Mutating an antibody Fv against a bdelloid 14-3-3 domain-containing protein

The target was a 14-3-3 domain-containing protein from Bdelloidea: MTNKDEQVELAKLAEHAERYADMVAAMKSVVESNSELTNEERNLLSIAYKNVIGAHRSPWRTMSTIEQKAEGSERKRQMAKEYREKIENELKDTCQELLLWTSDESNIDNVNQHEEQQ

Starting Fv, with each chain numbered sequentially: VH: QVQLPESGPRLVKPSETLSLTCSVSGESITSSYFSWTWIRQHPGKGLEWIGNISSSGSTYYSPSLKTRLTISIDTSKNQFYLRLNSATAADTAVYYCARHYEDPLLPLLGDDEMHVWGQGTTVTVSS VL: DIVMTQSPLSLPVTPGEPASISCRSSQSLLYLIIFDLLDWYLQKPGQSPQLLIYLADNRVSGVPDRFSGSGSGTYFTLKISRVEAEDVGVYYCMQTLSTKPTFGQGTKVEIK

All structures and binding changes here were computed predictions, not measurements.

1. Heavy-chain S32D, Y33T and Y101W were predicted to make the Fv a more potent binder, and this variant became the parent. Asp32 formed a salt bridge with target Arg84, which serine had only grazed, though it also sat near the like charge of Glu67. Thr33 gave up tyrosine's hydrogen bonds to target Ser64 and Gln68 but packed against Trp60, Ser64 and Arg84. Trp101 put a broader ring against target Trp60 and Arg61. The pose also moved, so no single mutation could take the credit.

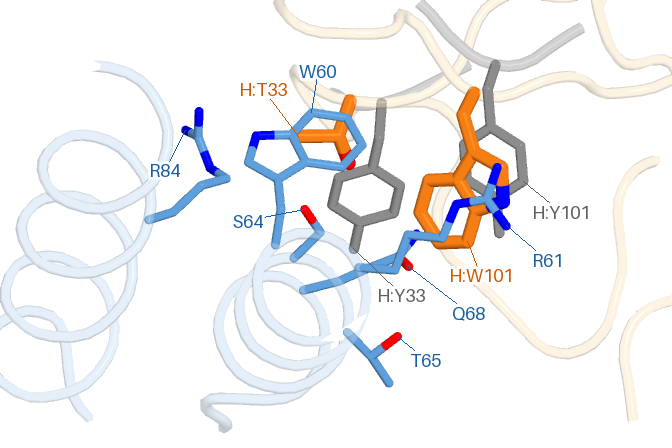
Heavy-chain Y33T and Y101W near target Trp60, Arg61, Ser64 and Arg84, with old side chains gray, new ones orange and target residues blue. Each close-up shows one of several predicted models, with close polar atoms joined by dashes; some don't hold up in repeat predictions, and the text doesn't count them.

2. With heavy-chain Y60F and D112E plus light-chain S98Y, the Fv was expected to bind about as strongly, so the parent stayed. Phe60 kept target Gln117 and traded Gln118 for His114, Glu112 made no lasting contact, and Tyr98 packed against target Asn110. These looked like exchanges of peripheral contacts.

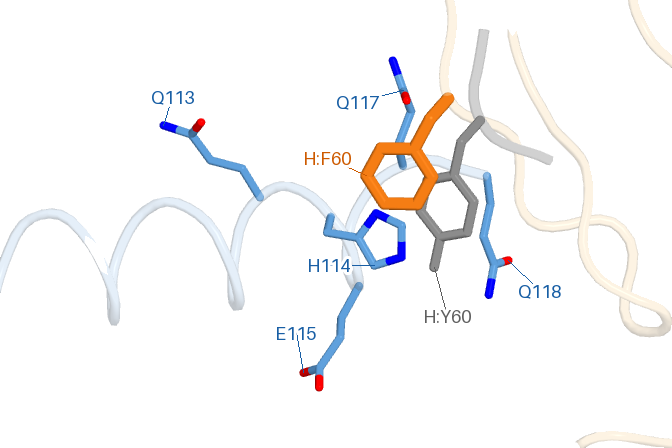
Heavy-chain Y60F beside target His114, Gln117 and Gln118.

3. For heavy-chain P104L with light-chain F35G and T99S, estimated affinity was lower than the parent's. Leu104 lost proline's packing on target Trp60 and Glu88, and Gly35 had no side chain to cover target Lys50 and Ile53. Ser99 gained a hydrogen bond to target Gln117, but the pose shifted and the heavy-chain Asp32 salt bridge to target Arg84 broke.

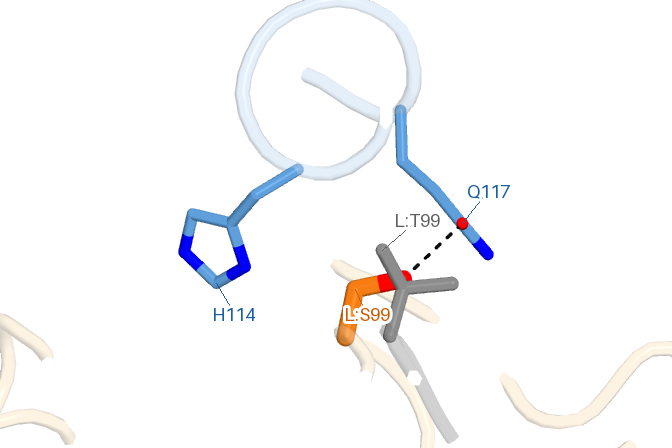
Light-chain T99S near target His114 and Gln117, with the old binder overlaid on the new pose.

4. On this prediction, light-chain I34V and T99P made little difference to binding, and neither was kept. The shorter Val34 still touched target Ser46 but no longer Tyr49 or Leu98, while Pro99 retained only target His114. The lost packing apparently mattered little.

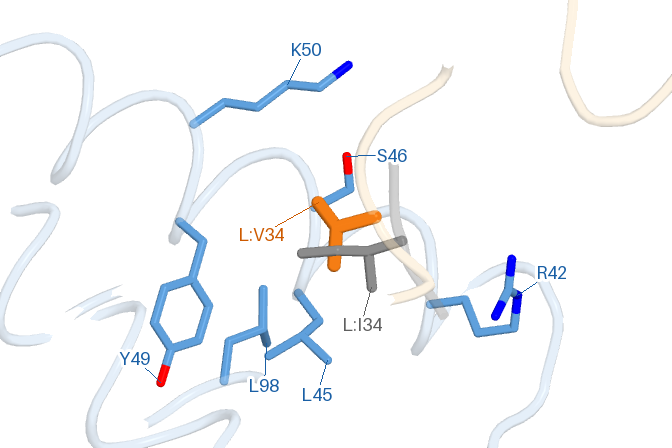
Light-chain I34V among target Ser46, Tyr49 and Leu98.

5. The light-chain L37Y and L97Y variant was judged far better in modelled binding and became the parent. Position 37 had no steady target contact before or after. Tyr97 packed against target Asn110, as leucine had, and lost a backbone hydrogen bond to His114, so local contacts did not explain the gain. The pose shifted, however: heavy-chain Leu108 and Leu109 settled on target Ile53 and Trp60, respectively, and the backbone of light-chain Ile33 hydrogen-bonded to target Ser46. The tyrosines may have helped indirectly by repositioning the loops.

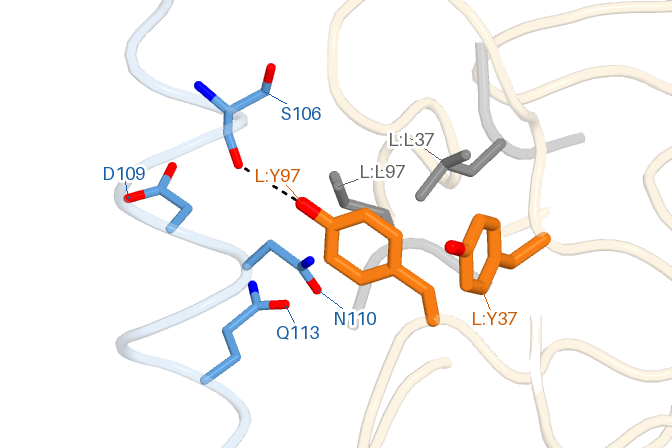
Light-chain L97Y and L37Y, with target Ser106, Asp109, Asn110 and Gln113.

6. Heavy-chain L105I with light-chain I34V and F35D left predicted potency about the same, and the parent stood. Ile105 reached target Cys95, Val34 packed on target Tyr49, Lys50 and Ile53, and Asp35 replaced aromatic packing on target Ile53 with a salt bridge to Arg57. These gains may have offset the contacts that heavy-chain Leu108 and Leu109 lost as the pose moved.

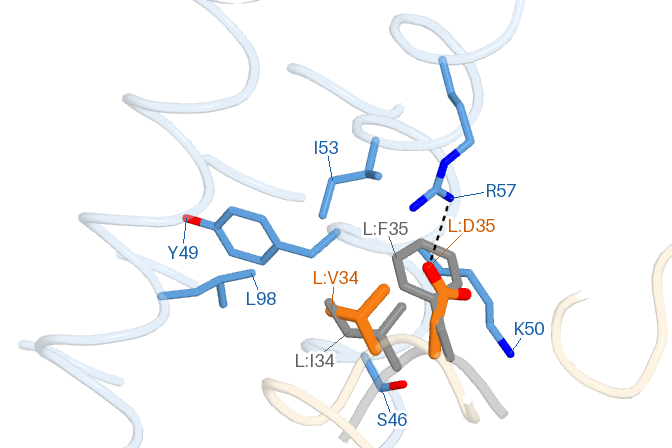
Light-chain I34V and F35D near target Tyr49, Lys50, Ile53 and Arg57.

7. Given heavy-chain L105I and E113D, the Fv was expected to bind much less strongly. Ile105 packed on target Leu91 and Cys95, but the shorter Asp113 lost glutamate's salt bridge to target Arg61. In the shifted pose, heavy-chain Thr33 also left target Ser64 and Arg84. Since L105I had been tolerated in step 6, those losses were the likelier explanation.

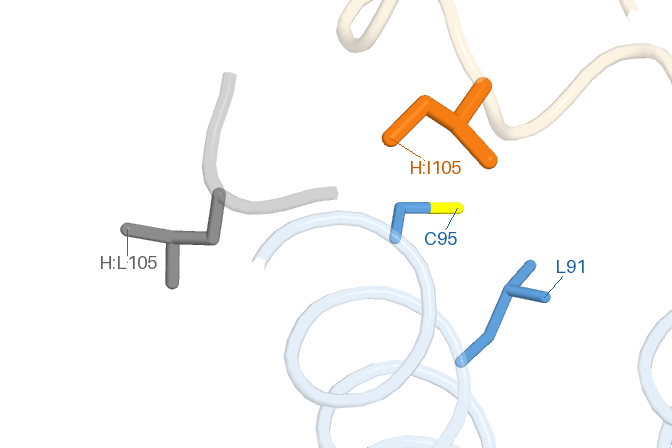
Heavy-chain L105I beside target Leu91 and Cys95, with the old binder overlaid on the new pose.

8. With heavy-chain E113D and light-chain S98Q, estimated affinity was close to that of the parent, which was retained. Gln98 gave up serine's hydrogen bond to target Gln117 at little apparent cost. This time Asp113 held the salt bridge to target Arg61, suggesting that either acid could serve if the pose let it reach.

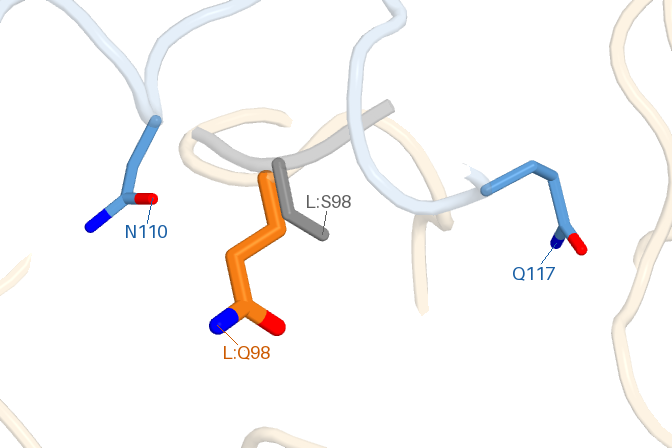
Light-chain S98Q near target Asn110 and Gln117.

9. Light-chain I33W, L55W and S98Q made predicted binding weaker. Trp33 packed on target Arg42, Leu45 and Thr102 but lost isoleucine's packing and backbone hydrogen bond at Ser46. Trp55 leaned on target Arg57, and Gln98 again lacked the bond to target Gln117. Heavy-chain Leu108 and Leu109 came off target Ile53 and Trp60. As S98Q had been tolerated before, the bulky tryptophans were the main suspects.

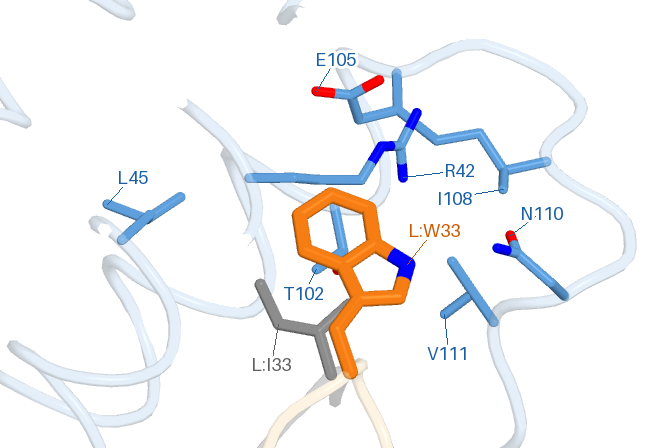
Light-chain I33W near target Arg42, Leu45 and Thr102.

10. Against the parent, the heavy-chain T30H and L108Y variant was judged worse in computed binding. His30 lost the backbone hydrogen bond to target Gln68. Leu108 had packed on target Ile53 and Cys95, with its backbone bonded to Arg57, whereas Tyr108 packed on Leu99 instead. Neighboring heavy-chain Leu109 lost target Trp60 and Leu91, so the ring may have fitted this hydrophobic patch poorly.

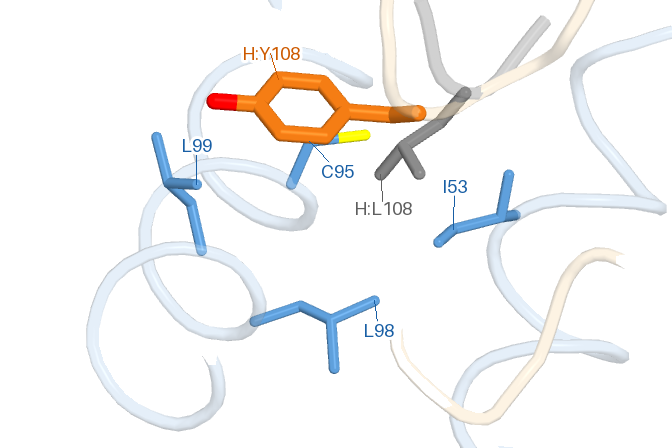
Heavy-chain L108Y among target Ile53, Cys95, Leu98 and Leu99.

11. Light-chain Y31P and L55F rendered the Fv less potent in the prediction. Pro31 lost tyrosine's packing on target Asn110, while Phe55 packed on target Arg57, which leucine had only brushed. The pose moved, and heavy-chain Leu108 and Leu109 lost hydrophobic contacts. Proline's restricted backbone may have altered the light-chain loop, but the mutations were not tested separately.

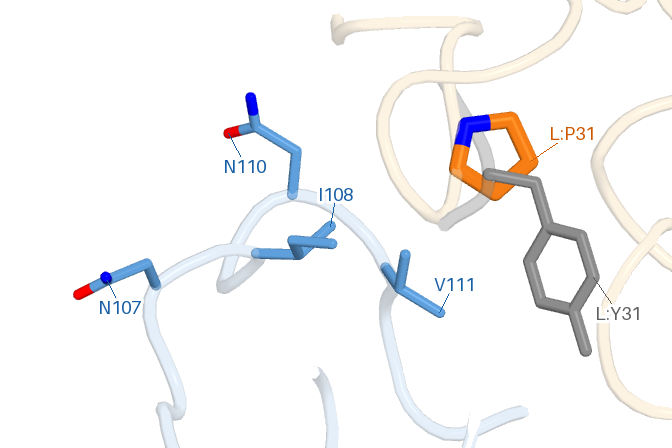
Light-chain Y31P near target Asn107, Ile108 and Asn110.

12. Carrying heavy-chain S31H and light-chain D57G, the Fv was expected to bind less strongly. His31 packed on target Ser64, Glu67 and Gln68, well beyond serine's light touch, but Gly57 removed the salt bridge to target Lys50. The charge pair was plausibly worth more than the added packing.

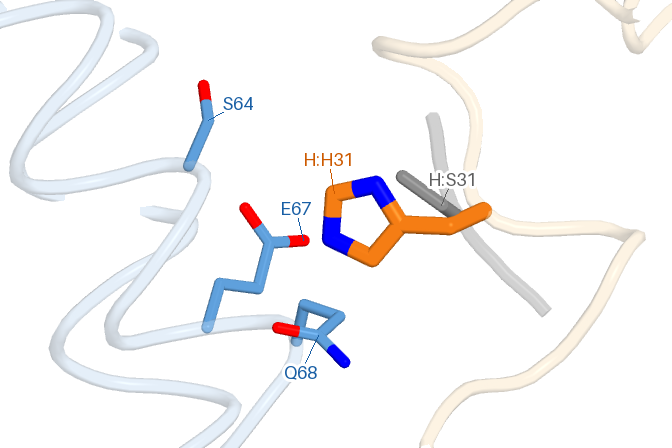
Heavy-chain S31H beside target Ser64, Glu67 and Gln68.

13. For heavy-chain T33D with light-chain T99A, estimated affinity fell far below the parent's. Asp33 gained a hydrogen bond to target Gln68 and a salt bridge to Arg84, but heavy-chain Asp32 lost its own bridge to that arginine. The new acid also lay near target Glu67, so it may have brought repulsion without an extra charge pair. Ala99 lost the backbone hydrogen bond to target Gln117, and heavy-chain Leu108 left target Ile53.

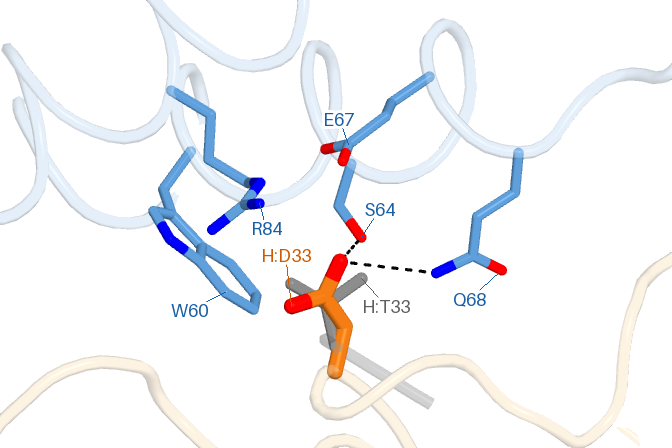
Heavy-chain T33D among target Trp60, Ser64, Glu67, Gln68 and Arg84.

14. Heavy-chain L108S and light-chain T99P were predicted to weaken binding. In a shifted pose, the small, polar Ser108 abandoned target Ile53, Arg57 and Cys95, and heavy-chain Leu109 lost target Trp60 and Leu91. Pro99 traded the backbone bond to target Gln117 for packing on Gln113 and His114. T99P had been tolerated in step 4, albeit on an earlier parent, which pointed toward the missing leucine.

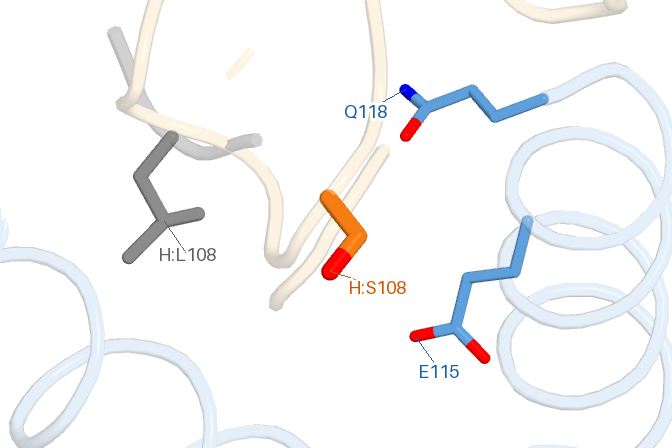
Heavy-chain L108S near target Glu115 and Gln118, with the old binder overlaid on the new pose.

15. The variant with heavy-chain L109D and light-chain Y31L and T99P was judged far worse in modelled binding. Asp109 formed a salt bridge to target Arg61 but gave up leucine's packing on Trp60 and Leu91, nonpolar surfaces ill suited to a carboxylate. Leu31 touched target Asn107 instead of Asn110, and Pro99 again lost the bond to target Gln117. The pose shifted too, taking heavy-chain Leu108 off target Ile53.

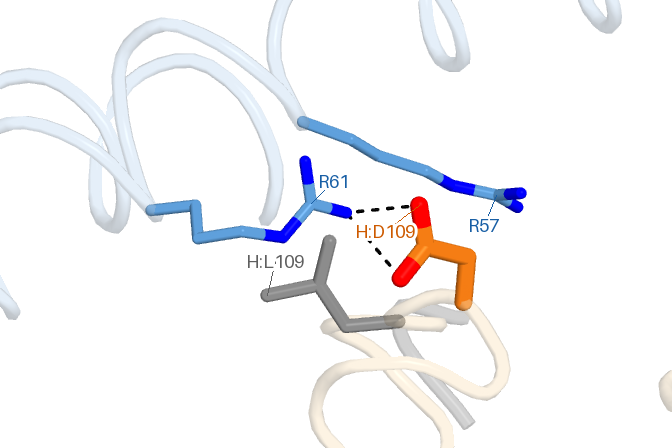
Heavy-chain L109D near target Arg57 and Arg61, with the old binder overlaid on the new pose.

16. Heavy-chain L108F with light-chain I33G and L55I rendered the Fv much less potent by prediction. Phe108 kept target Cys95 but lost Ile53 and the backbone bond to Arg57, and heavy-chain Leu109 came off target Trp60. Gly33 lost its hold on target Leu45 and Ser46, while Ile55 only skimmed target Lys50. Loosening both chains' contacts at once may explain the size of the drop.

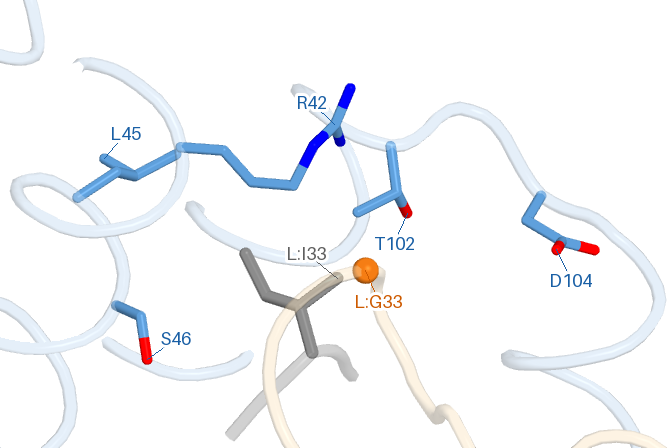
Light-chain I33G near target Arg42, Leu45 and Ser46.

The best design was the step 5 variant, carrying heavy-chain S32D, Y33T and Y101W and light-chain L37Y and L97Y. It was predicted to bind far better than the starting Fv, with moderate confidence in the modelled interface.

Final sequence: VH: QVQLPESGPRLVKPSETLSLTCSVSGESITSDTFSWTWIRQHPGKGLEWIGNISSSGSTYYSPSLKTRLTISIDTSKNQFYLRLNSATAADTAVYYCARHWEDPLLPLLGDDEMHVWGQGTTVTVSS VL: DIVMTQSPLSLPVTPGEPASISCRSSQSLLYLIIFDYLDWYLQKPGQSPQLLIYLADNRVSGVPDRFSGSGSGTYFTLKISRVEAEDVGVYYCMQTYSTKPTFGQGTKVEIK

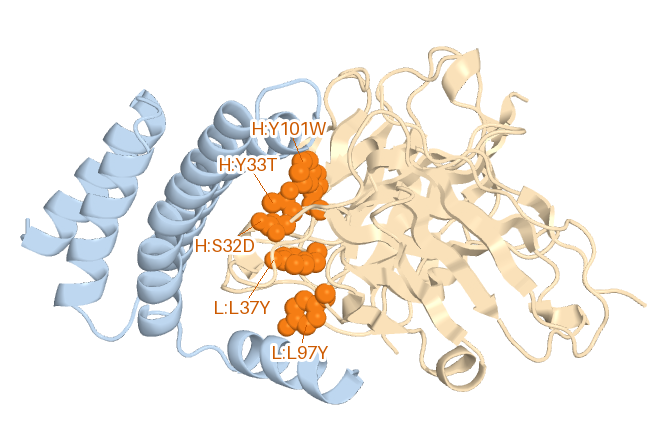
The final complex, with the target pale blue, the binder pale orange and side chains that differ from the start as orange spheres.

Because mutations came in groups, the preferences at single positions remained inferences. The predictions favored leucines at heavy-chain 108 and 109 against the target's helical surface at Ile53, Arg57, Trp60, Leu91 and Cys95, with heavy-chain Trp101 and a small, neutral Thr33 around target Trp60 and Ser64. In the light chain, they favored aliphatic residues at 32 to 34 against target Leu45, Ser46, Leu98 and Leu99, tyrosines at 31 and 97 beside target Asn110, and Tyr37 away from direct contact. They also favored acids facing the target's basic residues: heavy-chain Asp32 for Lys81 and Arg84, heavy-chain Glu113 for Arg61, and light-chain Asp57 for Lys50.

The predictions disfavored variants with an aromatic or serine at heavy-chain 108, an acid at heavy-chain 33 or 109, tryptophan or glycine at light-chain 33, or glycine at light-chain 35 or 57. Light-chain 34 and 98 were more forgiving. Overall, they favored designs that kept the hydrophobic patch covered and the existing charge pairs intact.